# Mutations in a minibinder against TrmO

This site on the bacterial tRNA methyltransferase TrmO mixes aromatic and aliphatic side chains with charged residues and exposed loop backbone. The chemical problem for a 79-residue helical minibinder is to cover greasy surface without leaving buried polar groups unpaired. All structures and binding effects described here are computed, not measured.

Target sequence: METTFQVSAIGKVKLLSGKKVILLESKYLAGLTQIEGFSHLQILWWAHLTDNPQNREKLIAEKLFKNAPDITGIFCTRSPVRPNPIMISTIKVERVDTDKGIIHTPFIDAETDSPVLDIKPYFPMERVKNCKVPKWFDHWPKWAEDSVDFDWSNEINFG

Starting binder sequence: SQEKGKKLLKRVRAKAKEAEDAGAGESLVSLQQAAAFVEHFIKNQLNKKQAAKLVEKFQFILTLSALMLFKETIEIAPN

In silico complex, binder last:
């Protein structure tokens, strides 16, 4: 017997003047009180465009990188294709229009109309010193900015 | 289809630049990986079946935005 839970979207990703924003339903606007003091927020959203019964059954990823094991579990990935397509994006806040419930950001990796489930602040203490990954990722860039010169075509197992 | 692939690659790289400028590190890496996939698609002249197989295999390492761009290879590939 599966335990199920009910959640309701609190807003959605919208396109405004060519840029994606987080738009909250009016019911939840009070939740933005004092939020402007955070430079970064974690947006939890639903990957509705890839949500179907077949994708929810996916638990195994085949060998994706040349030095990786032949299979890995879906929970070793950030893929939208997963049992519950809950996504998390850390965004930079440009500004918040609290009266209209709009959070402006330079970038969020979610499609327009993606339902937003929750918003959490990002605190500096969430940074983990000396975090480790499996050994086949030891040569990957340690910071995203270092990846601009990394040869992903040579890392990926195309077949 | 080669021209459509090159246009797609340009769009993916432009999106990666947006992510870079915004400091969106996970998205930047995912978009760089998607660009590598599109380059592979172009270089090897993949057909729809081959493109679909790559999308199915690699959907697990891409963020949603990158995945949606990579899925376009199926639409533009020859039969």
């Amino acid at each position: 017997m599966e335990t199920t839970f009910q959640v309701s979207a609190i807003g959605k990703v919208k396109l405004l003047s060519g840029k994606k924003v987080i738009l909250l339903e009016s019911k939840y606007l009070a939740g933005l009180t004092q939020i402007e003091g955070f430079s970064h927020l974690q947006i939890l959203w639903w990957a509705h465009l890839t949500d179907n019964p077949q994708n929810r059954e996916k638990l195994i990823a085949e060998k994706l990188f040349k030095n990786a094991p032949d299979i890995t579990g879906i929970f070793c990935t950030r893929s939208p294709v997963r049992p519950n397509p809950i996504m998390i994006s850390t965004i930079k806040v440009e500004r918040v229009d609290t009266d209209k419930g709009i959070i402006h950001t330079p970038f969020i990796d979610a499609e327009t109309d993606s339902p937003v489930l929750d918003i959490k602040p990002y605190f500096p203490m969430e940074r983990v010193k000396n975090c480790k990954v499996p050994k086949w990722f030891d040569h990957w860039p340690k910071w995203a900015e270092d990846s601009v010169d990394f040869d992903w075509s040579n890392e990926i197992n195309f077949g | 289809s080669q021209e459509k692939g090159k246009k797609l690659l340009k769009r993916v790289r432009a999106k990666a630049k947006e992510a870079e400028d915004a400091g969106a590190g996970e998205s930047l890496v995912s978009l760089q990986q998607a660009a590598a996939f599109v380059e592979h698609f172009i270089k090897n002249q993949l057909n729809k079946k081959q493109a679909a197989k790559l999308v199915e295999k690699f959907q697990f390492i891409l963020t949603l935005s990158a995945l949606m761009l990579f899925k376009e290879t199926i639409e533009i590939a020859p039969n």

## L to D at position 31, L to E at position 64

In the starting binder, L31 only grazes target F107, while L64 rests against target W45, A47, P80 and E111. With both made acidic, computed binding goes down sharply. No reliable pose emerges, but a carboxylate at 64 probably suits neither the nonpolar surface nor target E111.

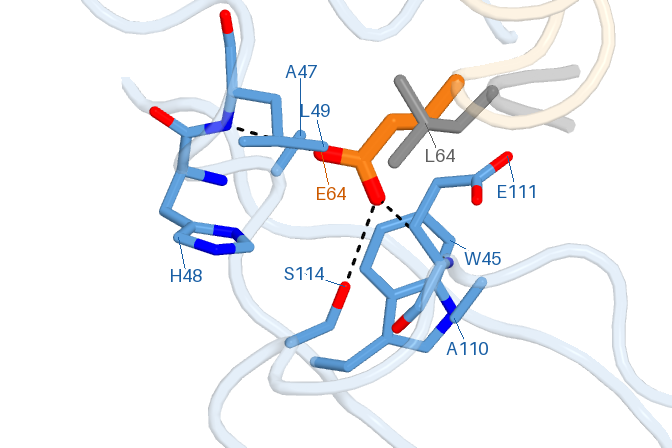
L to E at position 64 is shown with the old side chain gray, the new one orange, and target residues including W45 and E111 blue. Dashes in these pictures mark polar contacts in a single prediction; the discussion ignores those that don't recur across predictions.

## K to L at position 57

Binder K57, in helix 3, hydrogen-bonds to the backbone of target N157. Leucine is predicted to diminish binding greatly. The complex cannot be modelled with confidence, though leucine's inability to donate that side-chain bond is a plausible cause.

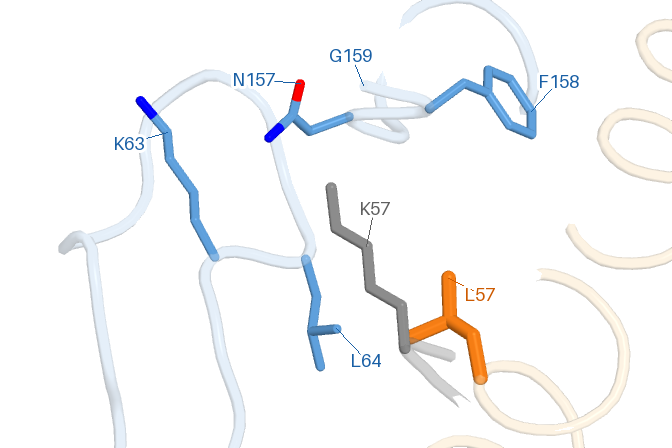
K to L at position 57 is overlaid on the earlier pose near target K63 and N157.

## H to L at position 40

Binder H40, in helix 2, lies against target F158. Computed binding goes down with leucine, so the starting design remains the current lead. The pose is uncertain; a branched side chain may substitute poorly for a flat, polar ring.

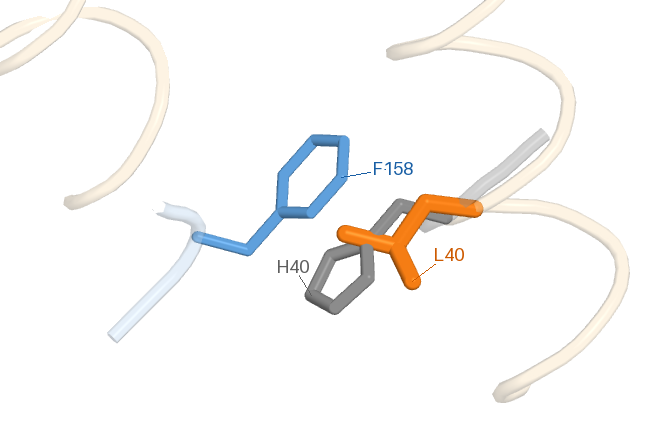
H to L at position 40 appears beside target F158.

## A to D at position 24, S to T at position 27

Binder loop residue A24 touches target F107, and binder S27 contacts target F107 and D109, hydrogen-bonding to the latter. The pair is predicted to boost binding and is carried forward.

Both new residues keep their neighbours, although T27 lacks the hydrogen bond. Binder L64 gains a backbone bond to target D109 as contacts around helix 4 shift. Better seating of that helix may explain the gain, which cannot be assigned to either mutation alone.

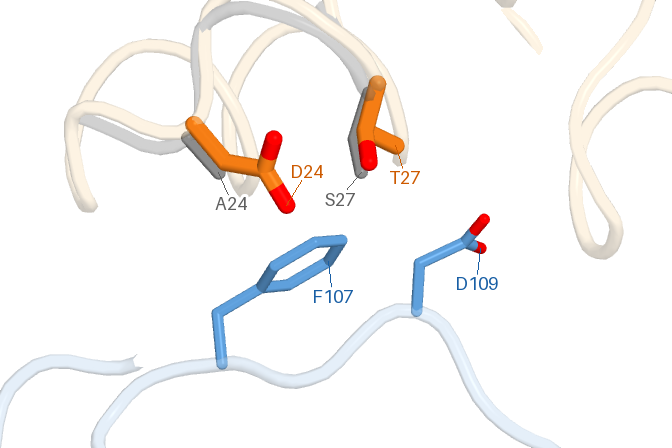
A to D at position 24 and S to T at position 27 appear with target F107 and D109.

## H to Y at position 40

The current lead's H40 still contacts target F158. With tyrosine, computed binding goes down. The new ring meets the same residue, so the contacts do not explain the loss.

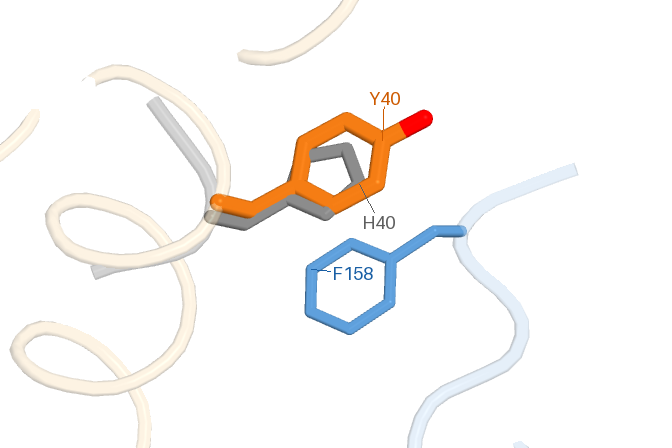
H to Y at position 40 is shown against target F158.

## E to F at position 20

Binder E20, in helix 1, just brushes target V148. Phenylalanine is predicted to diminish binding. It reaches target A144 and E145, but contacts with target P80 and V81 disappear elsewhere, suggesting that the added bulk shifts the binder.

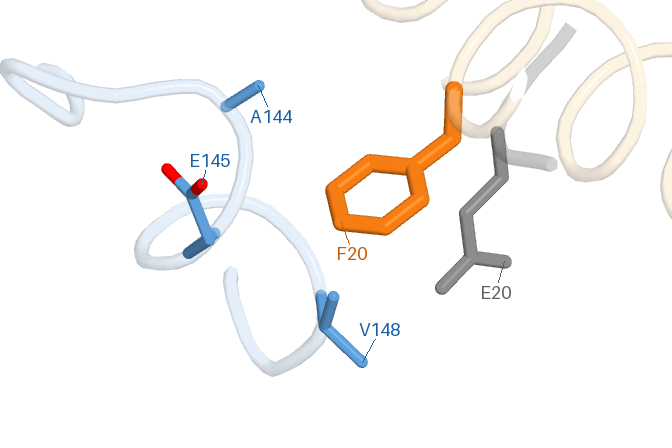
E to F at position 20 appears with target A144, E145 and V148.

## H to L at position 40, on the current lead

Leucine again replaces the histidine beside target F158, now with binder D24 and T27 present. Computed binding goes down steeply, and no dependable pose results. Together with the tyrosine variant, this suggests that histidine's particular size or polarity matters.

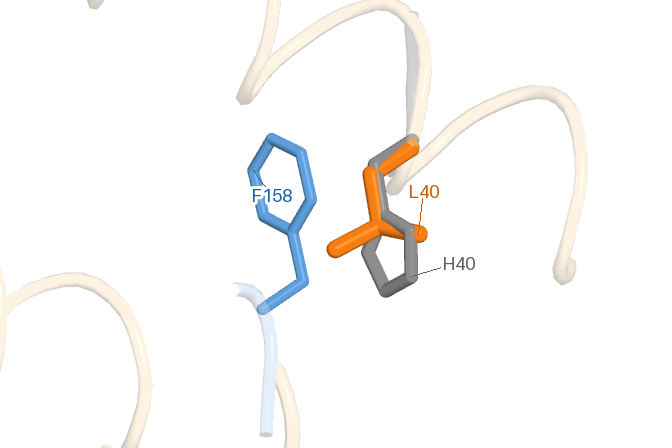
H to L at position 40 is drawn next to target F158.

## F to W at position 60

Binder F60, in helix 3, nestles among target K58, A61 and I74, its backbone bonded to target T77. The mutation is predicted to diminish binding. Tryptophan retains these contacts and adds target V81, which binder Q59 loses. The recess may already be adequately filled by phenylalanine.

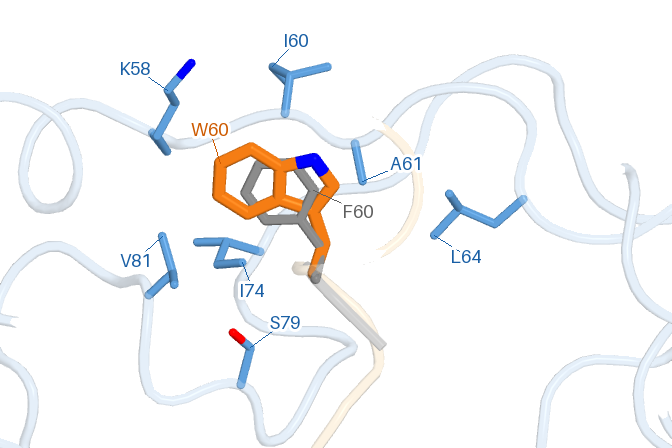
F to W at position 60 sits among target K58, A61, I74 and V81.

## F to I at position 37, F to Q at position 58, I to W at position 61, L to H at position 64

Binder F37 and F58 both contact target I156 and F158, with F58 also meeting target L64 and N157. Binder I61 touches target L64 and F65, while the binder's own L64 lies against target W45, P80, A110 and E111. Computed binding goes up, and this variant becomes the current lead.

Binder W61 keeps the old contacts and extends to target T77, F137 and W140. Binder I37 retains its partners, Q58 trades packing for a bond to the backbone of target L64, and H64 lets go of target P80. Tryptophan's reach into an aromatic patch is a plausible contributor, but it is not tested alone.

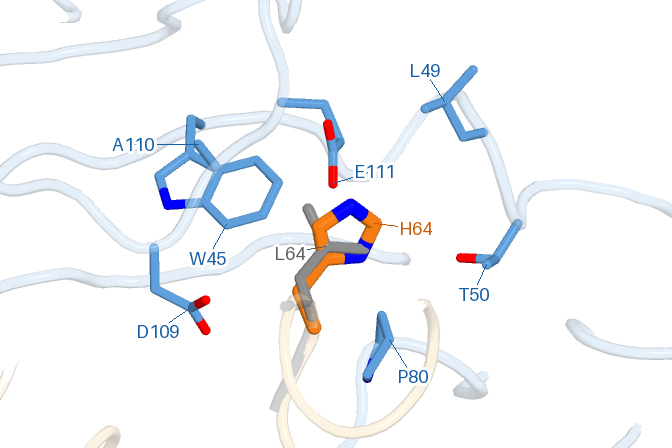
L to H at position 64 appears with target W45, P80, D109 and E111.

## H to Y at position 40, Q to E at position 58, W to I at position 61, I to K at position 74

Binder H40 touches target F158, Q58 bonds to the target's L64 backbone, W61 spans the aromatic patch, and binder I74 has no lasting contact. These mutations are predicted to diminish binding severely, leaving no trustworthy pose. Tyrosine at 40 is already unfavorable alone; shrinking 61 and placing a charge at 58 may add to the cost.

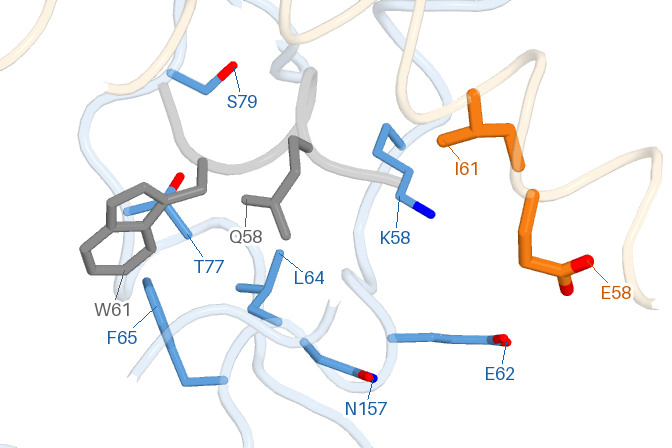
W to I at position 61 and Q to E at position 58 are overlaid on the earlier pose near target L64 and F65.

## K to E at position 4, A to G at position 22

In the binder's helix 1, K4 makes no consistent contact, while A22 touches target P106 and F107. Computed binding is essentially unchanged, and the current lead stays. Binder E4 remains unengaged and G22 only skims the target, suggesting that the alanine's packing contributes little.

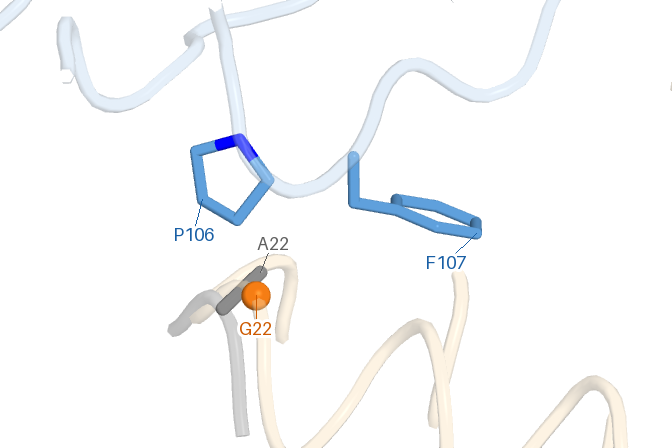
A to G at position 22 is shown beside target P106 and F107.

## Q to F at position 58

Binder Q58 hydrogen-bonds to the backbone of target L64. Restoring phenylalanine is predicted to boost binding, and the mutation is kept.

The ring lies against target L64 and I156, and binder K57 gains a bond to the backbone of target K63. Nonpolar packing appears more valuable here than glutamine's bond, so the earlier combined gain probably comes despite Q58.

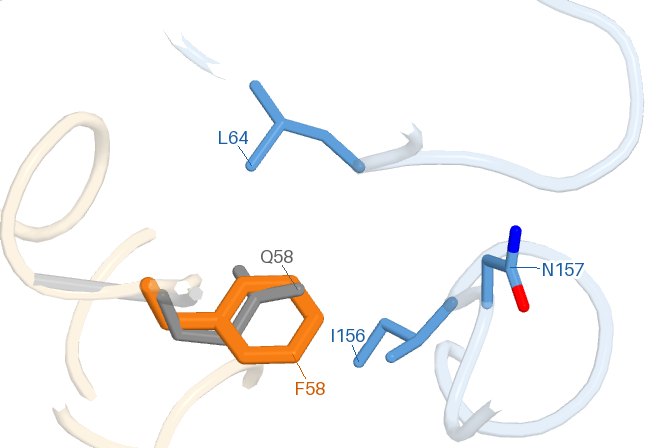
Q to F at position 58 appears with target L64, I156 and N157.

## T to N at position 27, L to F at position 28, W to I at position 61, H to Y at position 64

Binder T27 contacts target F107 and D109, and L28 touches target A144. Binder W61 covers the aromatic patch, while H64 meets target W45, A110 and E111. Computed binding goes down.

Binder N27 keeps its partners, and F28 and Y64 broaden their contacts. However, I61 loses target T77, F137 and W140 while picking up target I156. That retreat from the aromatic patch may outweigh the additions.

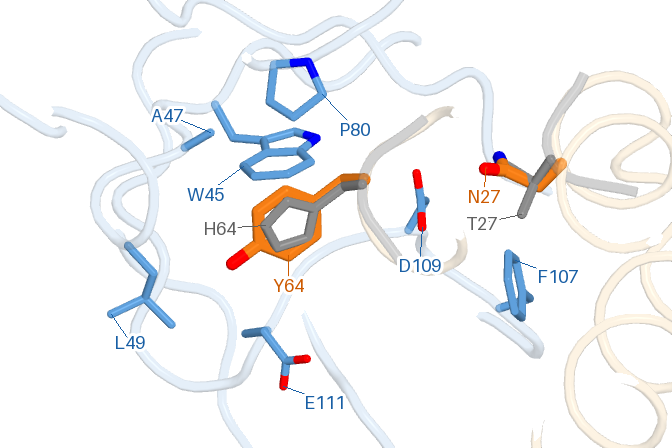
H to Y at position 64 and T to N at position 27 appear with target W45, P80, F107 and D109.

## K to R at position 15, Q to M at position 32, I to L at position 37, L to P at position 67

Binder K15 touches target F107 near the like-charged target K20, and Q32 hydrogen-bonds to target S147 and W152. Binder I37 contacts target I156 and F158, and L67 meets target P80. The combination is predicted to diminish binding greatly.

Binder R15 behaves like the lysine, M32 exchanges hydrogen bonds for nonpolar contact, L37 loses target I156, and P67 leaves target P80. Lost polar pairing and a proline within helix 4 are both possible causes.

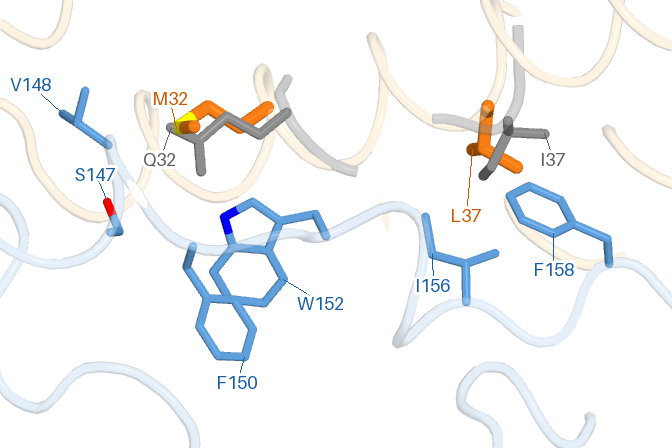
Q to M at position 32 and I to L at position 37 appear with target S147, W152, I156 and F158.

## E to R at position 56, F to Y at position 58, H to F at position 64, L to A at position 67

Binder E56 forms a salt bridge with target K58, and binder F58 contacts target L64 and I156. Binder H64 sits by target W45 and E111, and L67 by target P80. Computed binding goes down sharply.

Binder R56 and A67 disengage, although Y58 adds bonds to the target backbone and F64 reaches target L49 and P80. Reversing the charge opposite a lysine likely contributes to the loss.

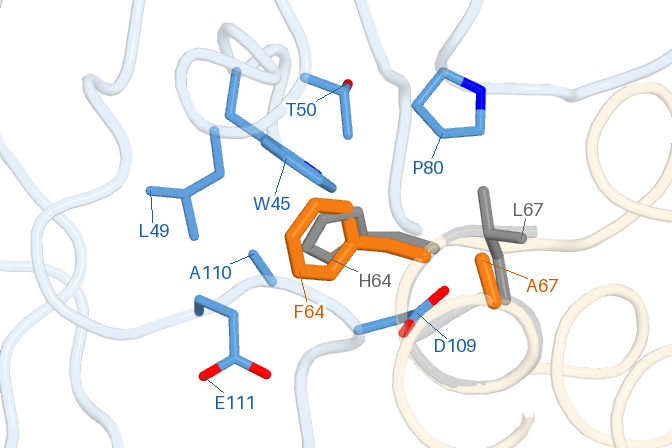
H to F at position 64 and L to A at position 67 appear with target W45, L49 and P80.

## A to E at position 36, F to I at position 58, L to S at position 62, M to I at position 68

Binder A36 rests on target W152, and F58 on target L64 and I156. Binder L62 grazes target S79 and P80, while M68 touches target L49. This variant is predicted to diminish binding substantially.

Binder E36 approaches target D151, I58 loses target I156, S62 stays peripheral, and I68 adds target E111. Binder I37 also loses both partners, so charge repulsion and crowding at 36 may displace helix 2.

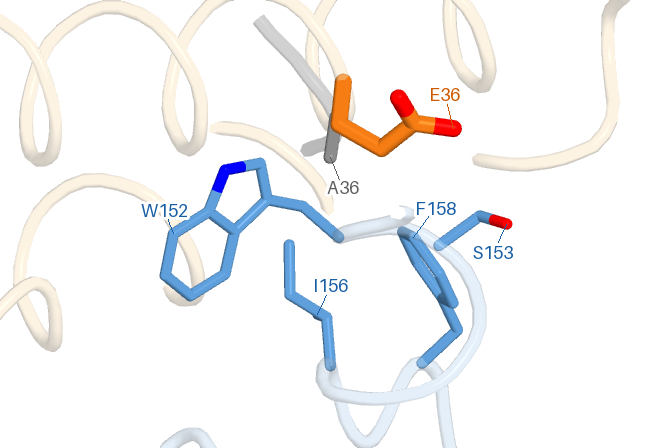
A to E at position 36 is shown with target W152, S153, I156 and F158.

## The final design

The best design overall is the variant restoring F58, with computed binding far above the start. It carries D24, T27, I37, W61 and H64, and its interface is modelled confidently.

Final sequence: SQEKGKKLLKRVRAKAKEAEDAGDGETLVSLQQAAAIVEHFIKNQLNKKQAAKLVEKFQFWLTHSALMLFKETIEIAPN

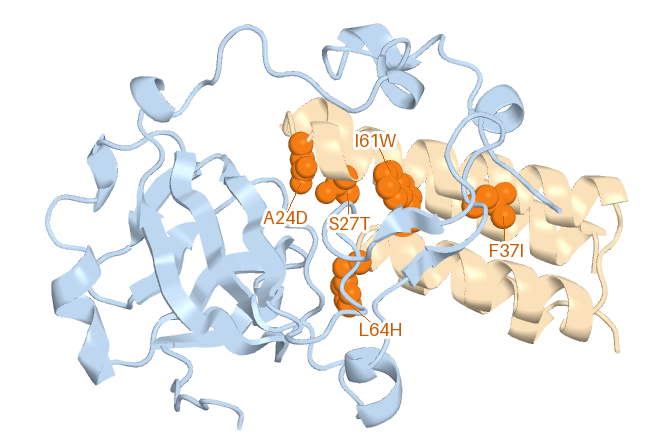
The final complex shows the target in pale blue and the binder in pale orange, with side chains that differ from the start as orange spheres.

## What this target wants

The predictions favor an aromatic core on binder helix 3: F58 against target L64 and I156, F60 beside target A61 and I74, and W61 reaching target F137 and W140. Single mutations support binder F58 and F60, along with H40 and the hydrogen-bond donor K57.

Support for W61 comes only from combined mutations. The same holds for binder D24 and T27 by target F107, a hydrogen-bonding Q32, a small A36, nonpolar I37 and L67, an acidic E56, and H64 by target W45.

The predictions disfavor extra bulk at binder positions 20 and 60, and leucine or tyrosine at 40. Less directly, they argue against acids at 36 and 64, a positive charge at 56, and proline in helix 4. Additional contacts alone do not reliably raise computed binding.